# Fitting a minibinder to an aromatic patch on a Cry22Aa Ig-like domain protein

A tryptophan stands out on this target's binding site, in the company of several tyrosines, a phenylalanine and two arginines. The target is a pesticidal crystal protein Cry22Aa Ig-like domain-containing protein from Marinilabiliales. All structures and binding effects described here were computed, and none was measured.

Target sequence: MKKIFYTILAMVPLFFSCEEKETEGISRETPVPHMELLGDNPVVLIKGTEYNEAGIYAERYTADGDTIKDVEYRKLNDVNPDVAGSYKITYEVLNAEGVPFYINRDVTVADIEGYDVFELPTGVYDGIRVGRDAGGEVVITKLTTGIYSVSDLLAGYYEQYAGYGPAYGAPGVFVINEDGTITTELGYVSGWRETVEGVNITFDEATNTISYTQVMESGFSFDVKLTLQ

Starting binder: MSEKEISNKQKFSKTLKELVKKYLGKEAESLEDLSPSELPILHDALDDYIEENPDAKWVDGRTVLEIDGELYRIVPPEQ

In silico complex, binder last:
């Protein structure tokens, strides 16, 4: 199982309109192109399902401060959706002087099998770290048979409640196994470089509540409840 | 909160150094000496300490600690 990294760094360089140049000795900066991933980053894809790379949008800035919109770019590699692994799709955009700059999308093709023994409700859950009685919103969607995306296995506690931001959430998946148990895969906090696993996962249909203990590779753990809004 | 730099090289106050030693088991002089995996453990320890010791507090949500009159950024700005 490969860990999912995602970090998006977007630079929007400032540029200047050339009204009137001052005396000799004035320098100009050739700005970095604006590059923006279209669609999600990172992306989790279940092996053997269809993948459609969303591409990027780019703008180039001239030394005189003009904006050239919708500039062409080059995709340097691709994802094979039939081969499990971590992929980094690299896009190249040239600035006005032909200097290359890069933006990447992280895609994981996961070899995970799920079973529709029962359905988890999809939607927005109120996340709570038990014992501290705080958390944030956690989104659960169905990816394919028996596999559900979970926006933050840490219940929104650090990302939202503590205000740490998206690098400190733990996106991952719930997997319904053939025997009806629920396990996790791909849980990872990029800001701490920590894996996150849910253990002892239960779903209470009467309250629409998912309960588990999150356990990091370091051994750090706490109990979580996710309750459908 | 000030945009002024709060460096991870800023030396720990006496109290913070003692808390790090107590909860992480190590002698550290600044946040630079800690690994990323130690930070959630430290955060929880500080949260518990603050609940019992009003001389320390969180300043910017739970990302900046004020203790012994000094400011420490426990979580770096999002990349």
């Amino acid at each position: 199982m490969k860990k999912i990294f995602y970090t998006i760094l977007a630079m929007v360089p400032l540029f200047f309109s050339c009204e009137e140049k001052e005396t000799e000795g004035i320098s100009r900066e050739t700005p970095v192109p604006h590059m923006e991933l279209l669609g999600d980053n990172p992306v989790v894809l279940i092996k053997g399902t269809e993948y459609n790379e969303a591409g990027i949008y780019a703008e180039r800035y001239t030394a005189d401060g003009d904006t050239i919109k919708d500039v062409e770019y080059r995709k340097l590699n691709d994802v094979n959706p039939d081969v499990a692994g971590s992929y980094k799709i690299t896009y190249e955009v040239l600035n006005a002087e032909g200097v290359p700059f890069y933006i990447n999308r992280d895609v994981t093709v996961a070899d995970i099998e799920g079973y529709d023994v029962f359905e988890l409700p999809t939607g927005v859950y109120d996340g709570i770290r038990v014992g501290r009685d705080a958390g944030g919103e956690v989104v659960i969607t169905k990816l394919t048979t028996g596999i559900y995306s979970v926006s933050d296995l840490l219940a929104g506690y650090y990302e939202q409640y503590a205000g740490y931001g998206p690098a400190y959430g733990a996106p991952g998946v719930f997997v319904i196994n053939e025997d009806g148990t629920i396990t996790t895969e791909l849980g990872y906090v990029s800001g701490w470089r920590e894996t996150v696993e849910g253990v002892n996962i239960t779903f209470d249909e009467a309250t629409n509540t998912i309960s588990y203990t999150q356990v990091m590779e370091s051994g750090f753990s706490f109990d979580v409840k996710l309750t459908l809004q | 909160m000030s945009e002024k730099e709060i460096s991870n090289k800023q030396k720990f106050s006496k109290t913070l150094k003692e808390l790090v030693k107590k909860y992480l088991g190590k002698e550290a002089e600044s946040l630079e000496d800690l690994s990323p995996s130690e930070l959630p453990i430290l955060h929880d320890a500080l949260d518990d300490y603050i609940e019992e010791n009003p001389d320390a507090k969180w300043v910017d949500g739970r990302t900046v600690l004020e203790i012994d009159g000094e400011l420490y950024r426990i979580v770096p700005p999002e990349q």

The binder had 79 residues, so every residue numbered above 100 belongs to the target. Its second helix lay across W192 and F220 and presented aspartates to R129 and R132, while its loops met Y161, Y164 and Y168. Each trial mutated the running best, which at first was the starting binder.

## The helix and its flanking loops

Trial 1 changed D to E at position 44, where the aspartate formed a salt bridge with R129, hydrogen-bonded to Y158 and lay against R132 and F220. Following this mutation, the complex showed impaired predicted binding. The variant could not be placed reliably, but the extra methylene may have pushed the carboxylate out of a snug site.

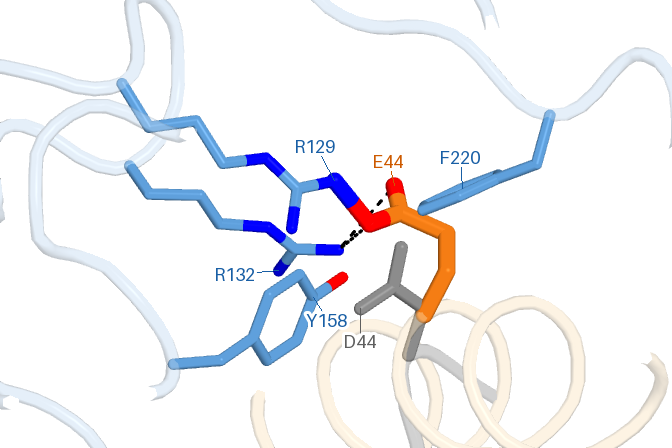
D to E at position 44, with the old side chain gray, the new one orange, and target residues R129, R132, Y158 and F220 blue. These views use one predicted model apiece and draw its polar contacts as dashes; the text goes by what most predictions agree on, which may be fewer bonds.

Trial 2 combined V to P at position 75, P to F at position 76 and E to Q at position 78. In this terminal loop, V75 rested on Y164 and Y168, P76 grazed Y168, and E78 grazed P166 and A167. The variant was predicted to bind far worse and was dropped. No dependable arrangement emerged, and no single mutation could be blamed.

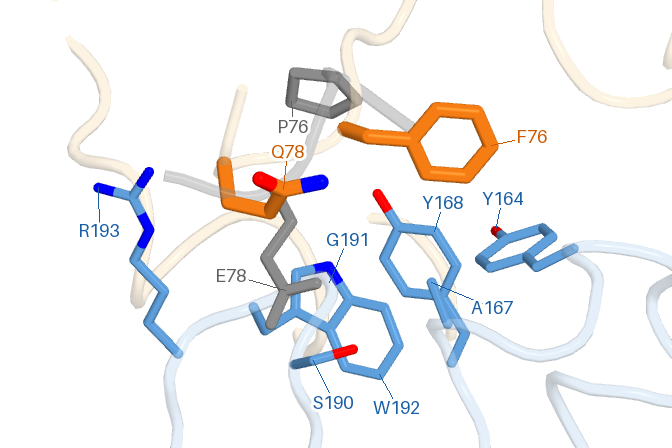
P to F at position 76 and E to Q at position 78, with target residues Y164, A167, Y168 and W192.

Trial 3 changed R to P at position 62, a loop residue that lay against Y161 and A162 and hydrogen-bonded to both. The variant was modelled as a much weaker binder than the running best. Its placement was uncertain, though proline lacks both a long side chain and a backbone NH, and either loss could have mattered.

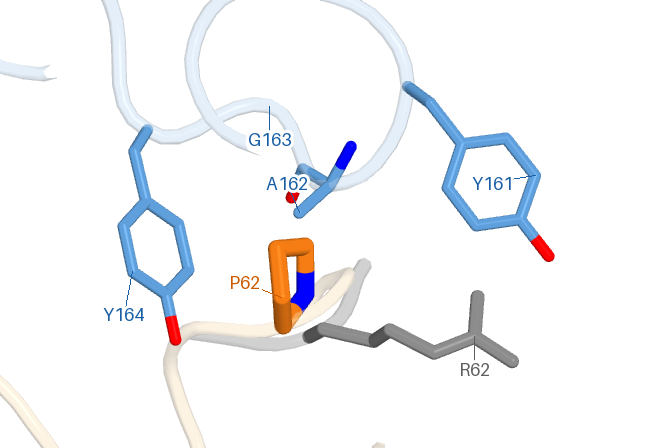
R to P at position 62, overlaid on the earlier pose, with target residues Y161, A162 and Y164.

Trial 4 made S to H at position 37, P to Y at position 40 and Q to L at position 79. S37 touched E194, P40 sat against W192 and F220, and Q79 had no lasting contact. Predicted affinity decreased sharply. No clear binding mode remained, possibly because the larger side chains crowded the helix face.

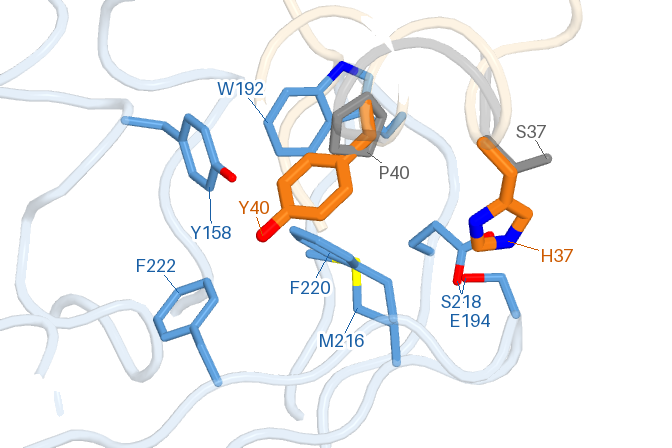
S to H at position 37 and P to Y at position 40, overlaid on the earlier pose, with target residues W192, E194 and F220.

Trial 5 changed I to L at position 74, a loop residue that only brushed Y164. The computed affinity exceeded that of the running best, and L74 was carried forward. Leucine touched Y164 just as lightly, so the contacts did not explain the gain.

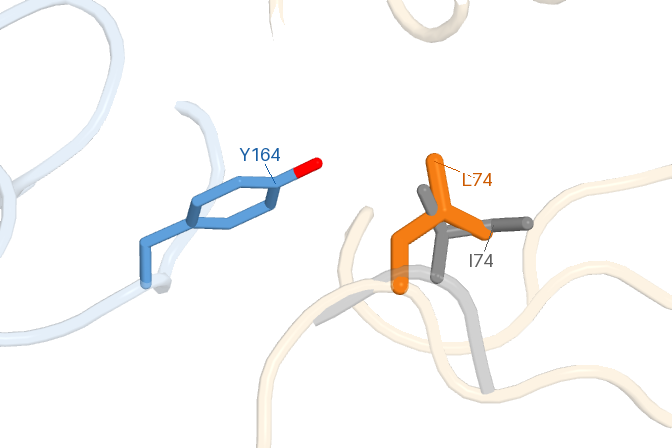
I to L at position 74, with target residue Y164.

Trial 6 changed D to Q at position 48, where the helix formed a salt bridge with R132. The resulting complex showed greatly impaired predicted binding. Its geometry was unresolved, but a neutral amide was probably a poor substitute for the charge facing arginine.

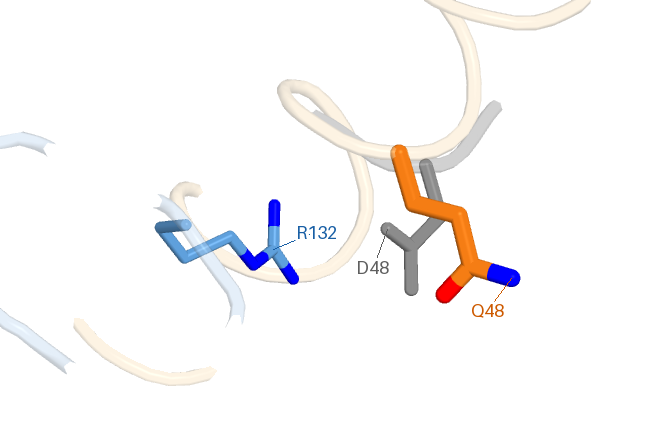
D to Q at position 48, with target residue R132.

## The terminal loop and the aromatic surface

Trial 7 changed V to W at position 75, which nestled against Y164 and Y168. The variant was expected to bind far worse and was discarded. It had no reliable placement, perhaps because the indole was too large for a space that fitted valine.

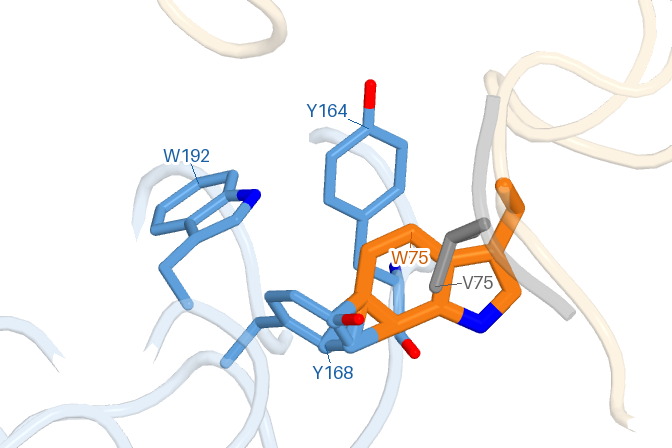
V to W at position 75, with target residues Y164, Y168 and W192.

Trial 8 made I to H at position 41, L to P at position 74 and E to T at position 78. I41 leaned on F220, L74 brushed Y164, and E78 had no persistent partner. The variant was a much weaker predicted binder than the running best. Its contacts could not be assigned, and a more polar neighbor for F220 or an altered loop could each have contributed.

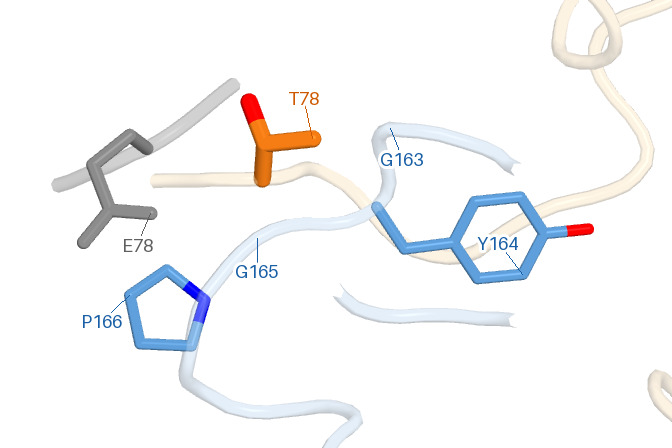
E to T at position 78, with target residues Y164, G165 and P166.

Trial 9 changed only E to F at position 78, which had no stable hold on the target. Computed affinity fell steeply. No trustworthy complex emerged, and the old contacts offered no explanation.

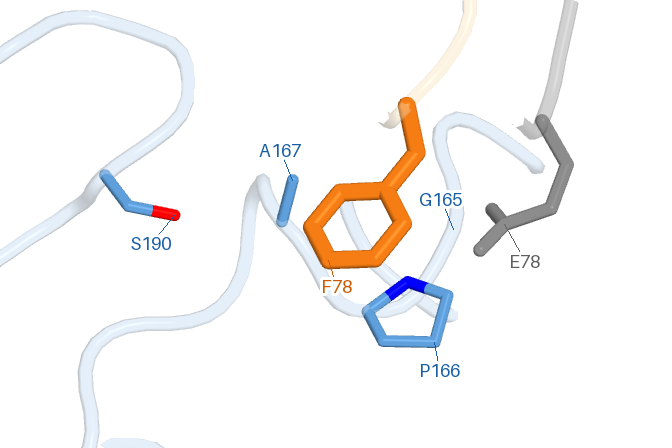
E to F at position 78, overlaid on the earlier pose, with target residues G165, P166 and A167.

Trial 10 changed S to Y at position 37, where the helix touched E194. The predicted affinity trailed that of the running best. Tyrosine reached both E194 and S218, but its bulk may have cost more than the added contact returned.

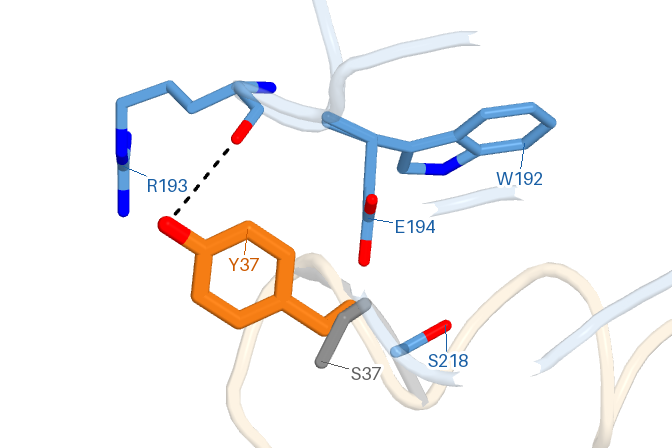
S to Y at position 37, with target residues W192, E194 and S218.

## Around R132 and the tyrosines

Trial 11 made E to L at position 3, D to E at position 47 and E to K at position 51. Only D47 had steady contacts, a salt bridge with R132 and a hydrogen bond to Y157. Following these mutations, the complex showed improved predicted binding, and all three were kept. L3 did not engage the target, E47 skimmed R132, Y157 and Y161, and K51 put a positive charge near R132. None of this accounted for the improvement.

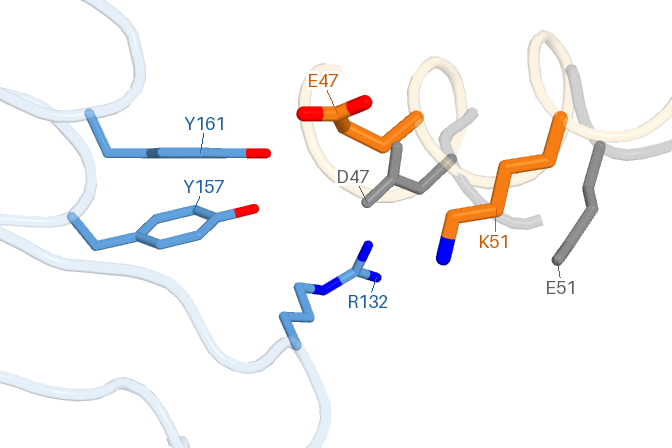
D to E at position 47 and E to K at position 51, with target residues R132, Y157 and Y161.

Trial 12 made K to P at position 11, T to S at position 63 and L to V at position 65. T63 rested on Y164, while the others had no regular target contact. The variant was predicted to bind better and became the running best. S63 only grazed G163 and Y164, and P11 and V65 stayed unengaged, so the benefit may have come from within the binder's fold.

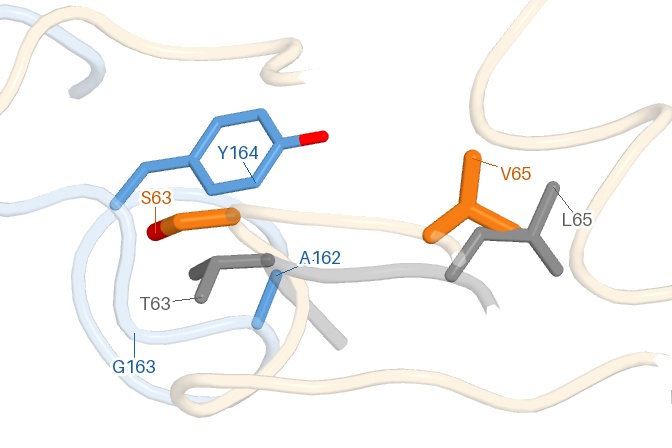
T to S at position 63 and L to V at position 65, with target residues A162, G163 and Y164.

Trial 13 changed D to T at position 48, the salt-bridge partner of R132. The variant was modelled as a weaker binder than the running best. Threonine scarcely reached R132, and H43 lost a hydrogen bond to Y164. D44 gained a salt bridge with R132, which apparently did not make up for the missing charge.

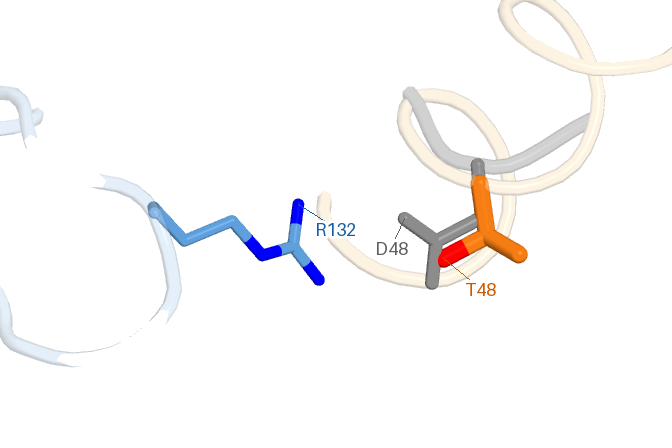
D to T at position 48, with target residue R132.

Trial 14 made P to A at position 36, D to E at position 48 and R to H at position 62. P36 lay on W192, D48 paired with R132, and R62 hydrogen-bonded to Y161, A162 and Y164. Predicted affinity decreased greatly. A36 and E48 kept their partners, while H62 still touched Y161 and A162 but lost the bonds to Y161 and Y164. That loss was a plausible cause, though it was not tested alone.

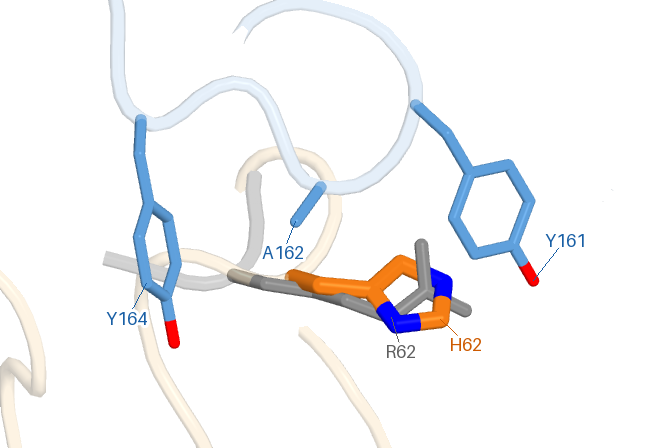
R to H at position 62, with target residues Y161, A162 and Y164.

## From Y164 to W192

Trial 15 changed H to I at position 43, where histidine lay against Y158 and Y164 and hydrogen-bonded to the latter. The computed affinity surpassed that of the running best, and I43 was kept. Isoleucine rested on Y164, S37 gained a backbone hydrogen bond with W192, and P40 reached M216. D44 lost its bond to Y158 but formed a salt bridge with R132. A nonpolar side chain may have let the helix settle more favorably among the rings.

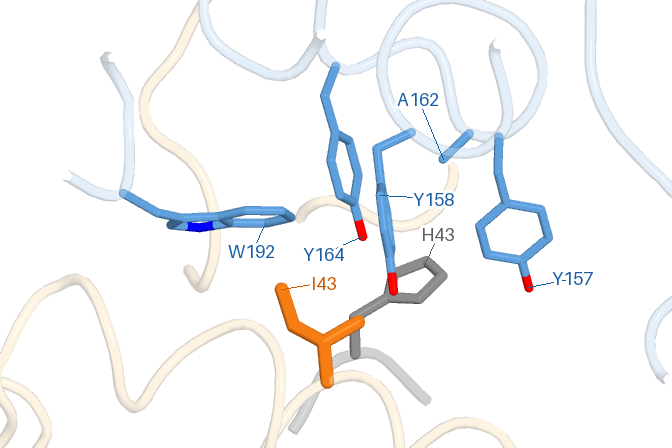
H to I at position 43, with target residues Y158, Y164 and W192.

Trial 16 changed P to A at position 40, where the proline ring met W192, M216 and F220. The complex then showed severely impaired predicted binding. Alanine missed M216, and both S37 and L39 lost their hold on W192, suggesting that proline helped seat this whole stretch of helix.

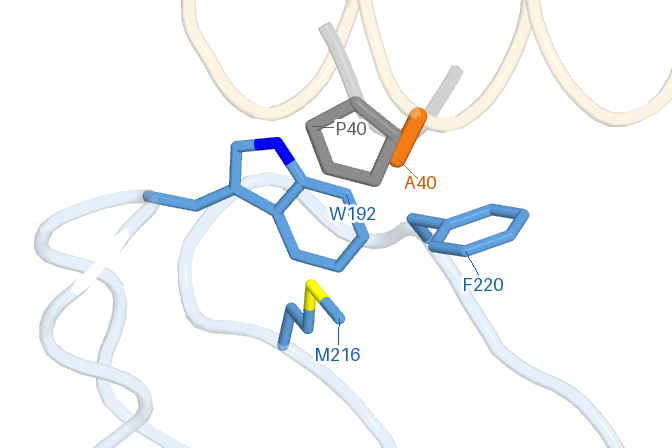
P to A at position 40, with target residues W192, M216 and F220.

Trial 17 made P to Y at position 40, I to Q at position 41 and E to V at position 78. P40 occupied the same nonpolar patch, I41 touched F220, and E78 grazed G165. The variant was expected to bind far worse and was set aside. Y40 added a hydrogen bond to E194, Q41 stayed on F220, and V78 met A167 and Y168. However, S37 and L39 again lost their W192 contacts, which may have outweighed the additions.

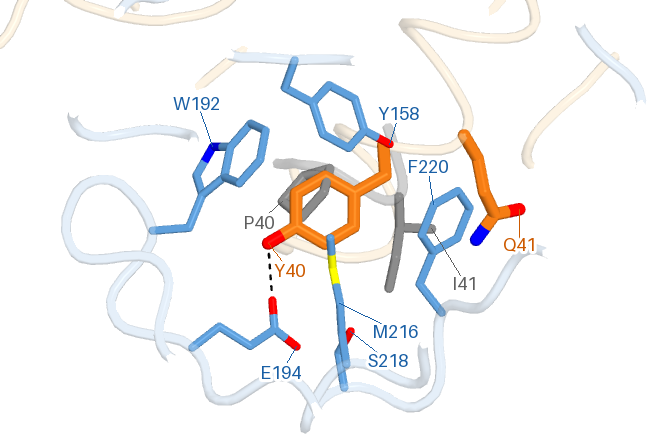
P to Y at position 40 and I to Q at position 41, with target residues W192, E194, M216 and F220.

Trial 18 made P to M at position 36, R to I at position 62 and S to Y at position 63. P36 lay on W192 and R193, R62 now hydrogen-bonded to Y157 and Y164, and S63 brushed Y164. The variant was a much weaker predicted binder than the running best. Y63 engaged G163 and Y164, but M36 lost R193 and I62 lost the Y157 bond. The S37 bond to W192 also vanished, hinting that the helix had shifted.

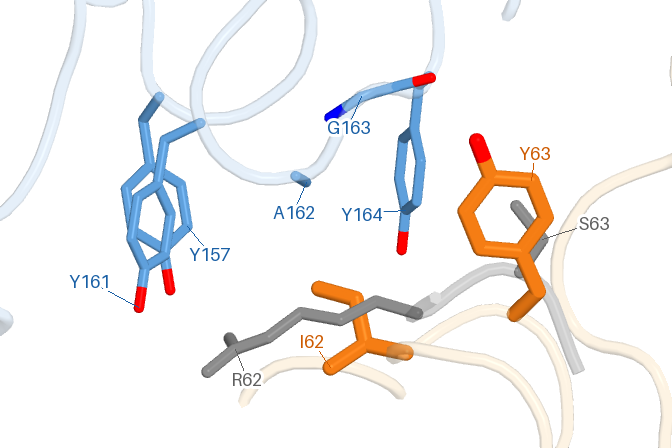
R to I at position 62 and S to Y at position 63, with target residues Y157, G163 and Y164.

## The whole interface

The overall best design came from trial 15 and was predicted to bind far better than the start. It carried L3, P11, I43, E47, K51, S63, V65 and L74, and its interface was modelled with confidence.

Final binder: MSLKEISNKQPFSKTLKELVKKYLGKEAESLEDLSPSELPILIDALEDYIKENPDAKWVDGRSVVEIDGELYRLVPPEQ

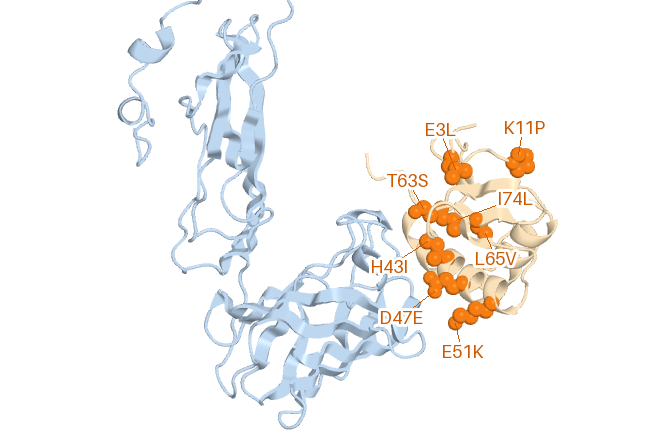
The final complex, with the target pale blue, the binder pale orange, and side chains that differ from the start as orange spheres.

The predictions favored a helix with a compact nonpolar face followed by an acidic one. P36, L39, P40 and I41 covered the target's W192, M216 and F220, with proline clearly preferred at position 40. Isoleucine suited position 43, beside Y164, better than histidine did. D44, E47 and D48 all formed salt bridges with R132 in the final model, and D44 also paired with R129. In the loops, the predictions favored keeping arginine at position 62, a small nonpolar valine at 75 and, for unclear reasons, glutamate at 78.

They disfavored lengthening D44, neutralizing D48, placing proline at position 62, or putting large aromatic side chains at 37, 75 or 78. Variants that added contacts while loosening the helix's grip on W192 were also predicted to bind much worse.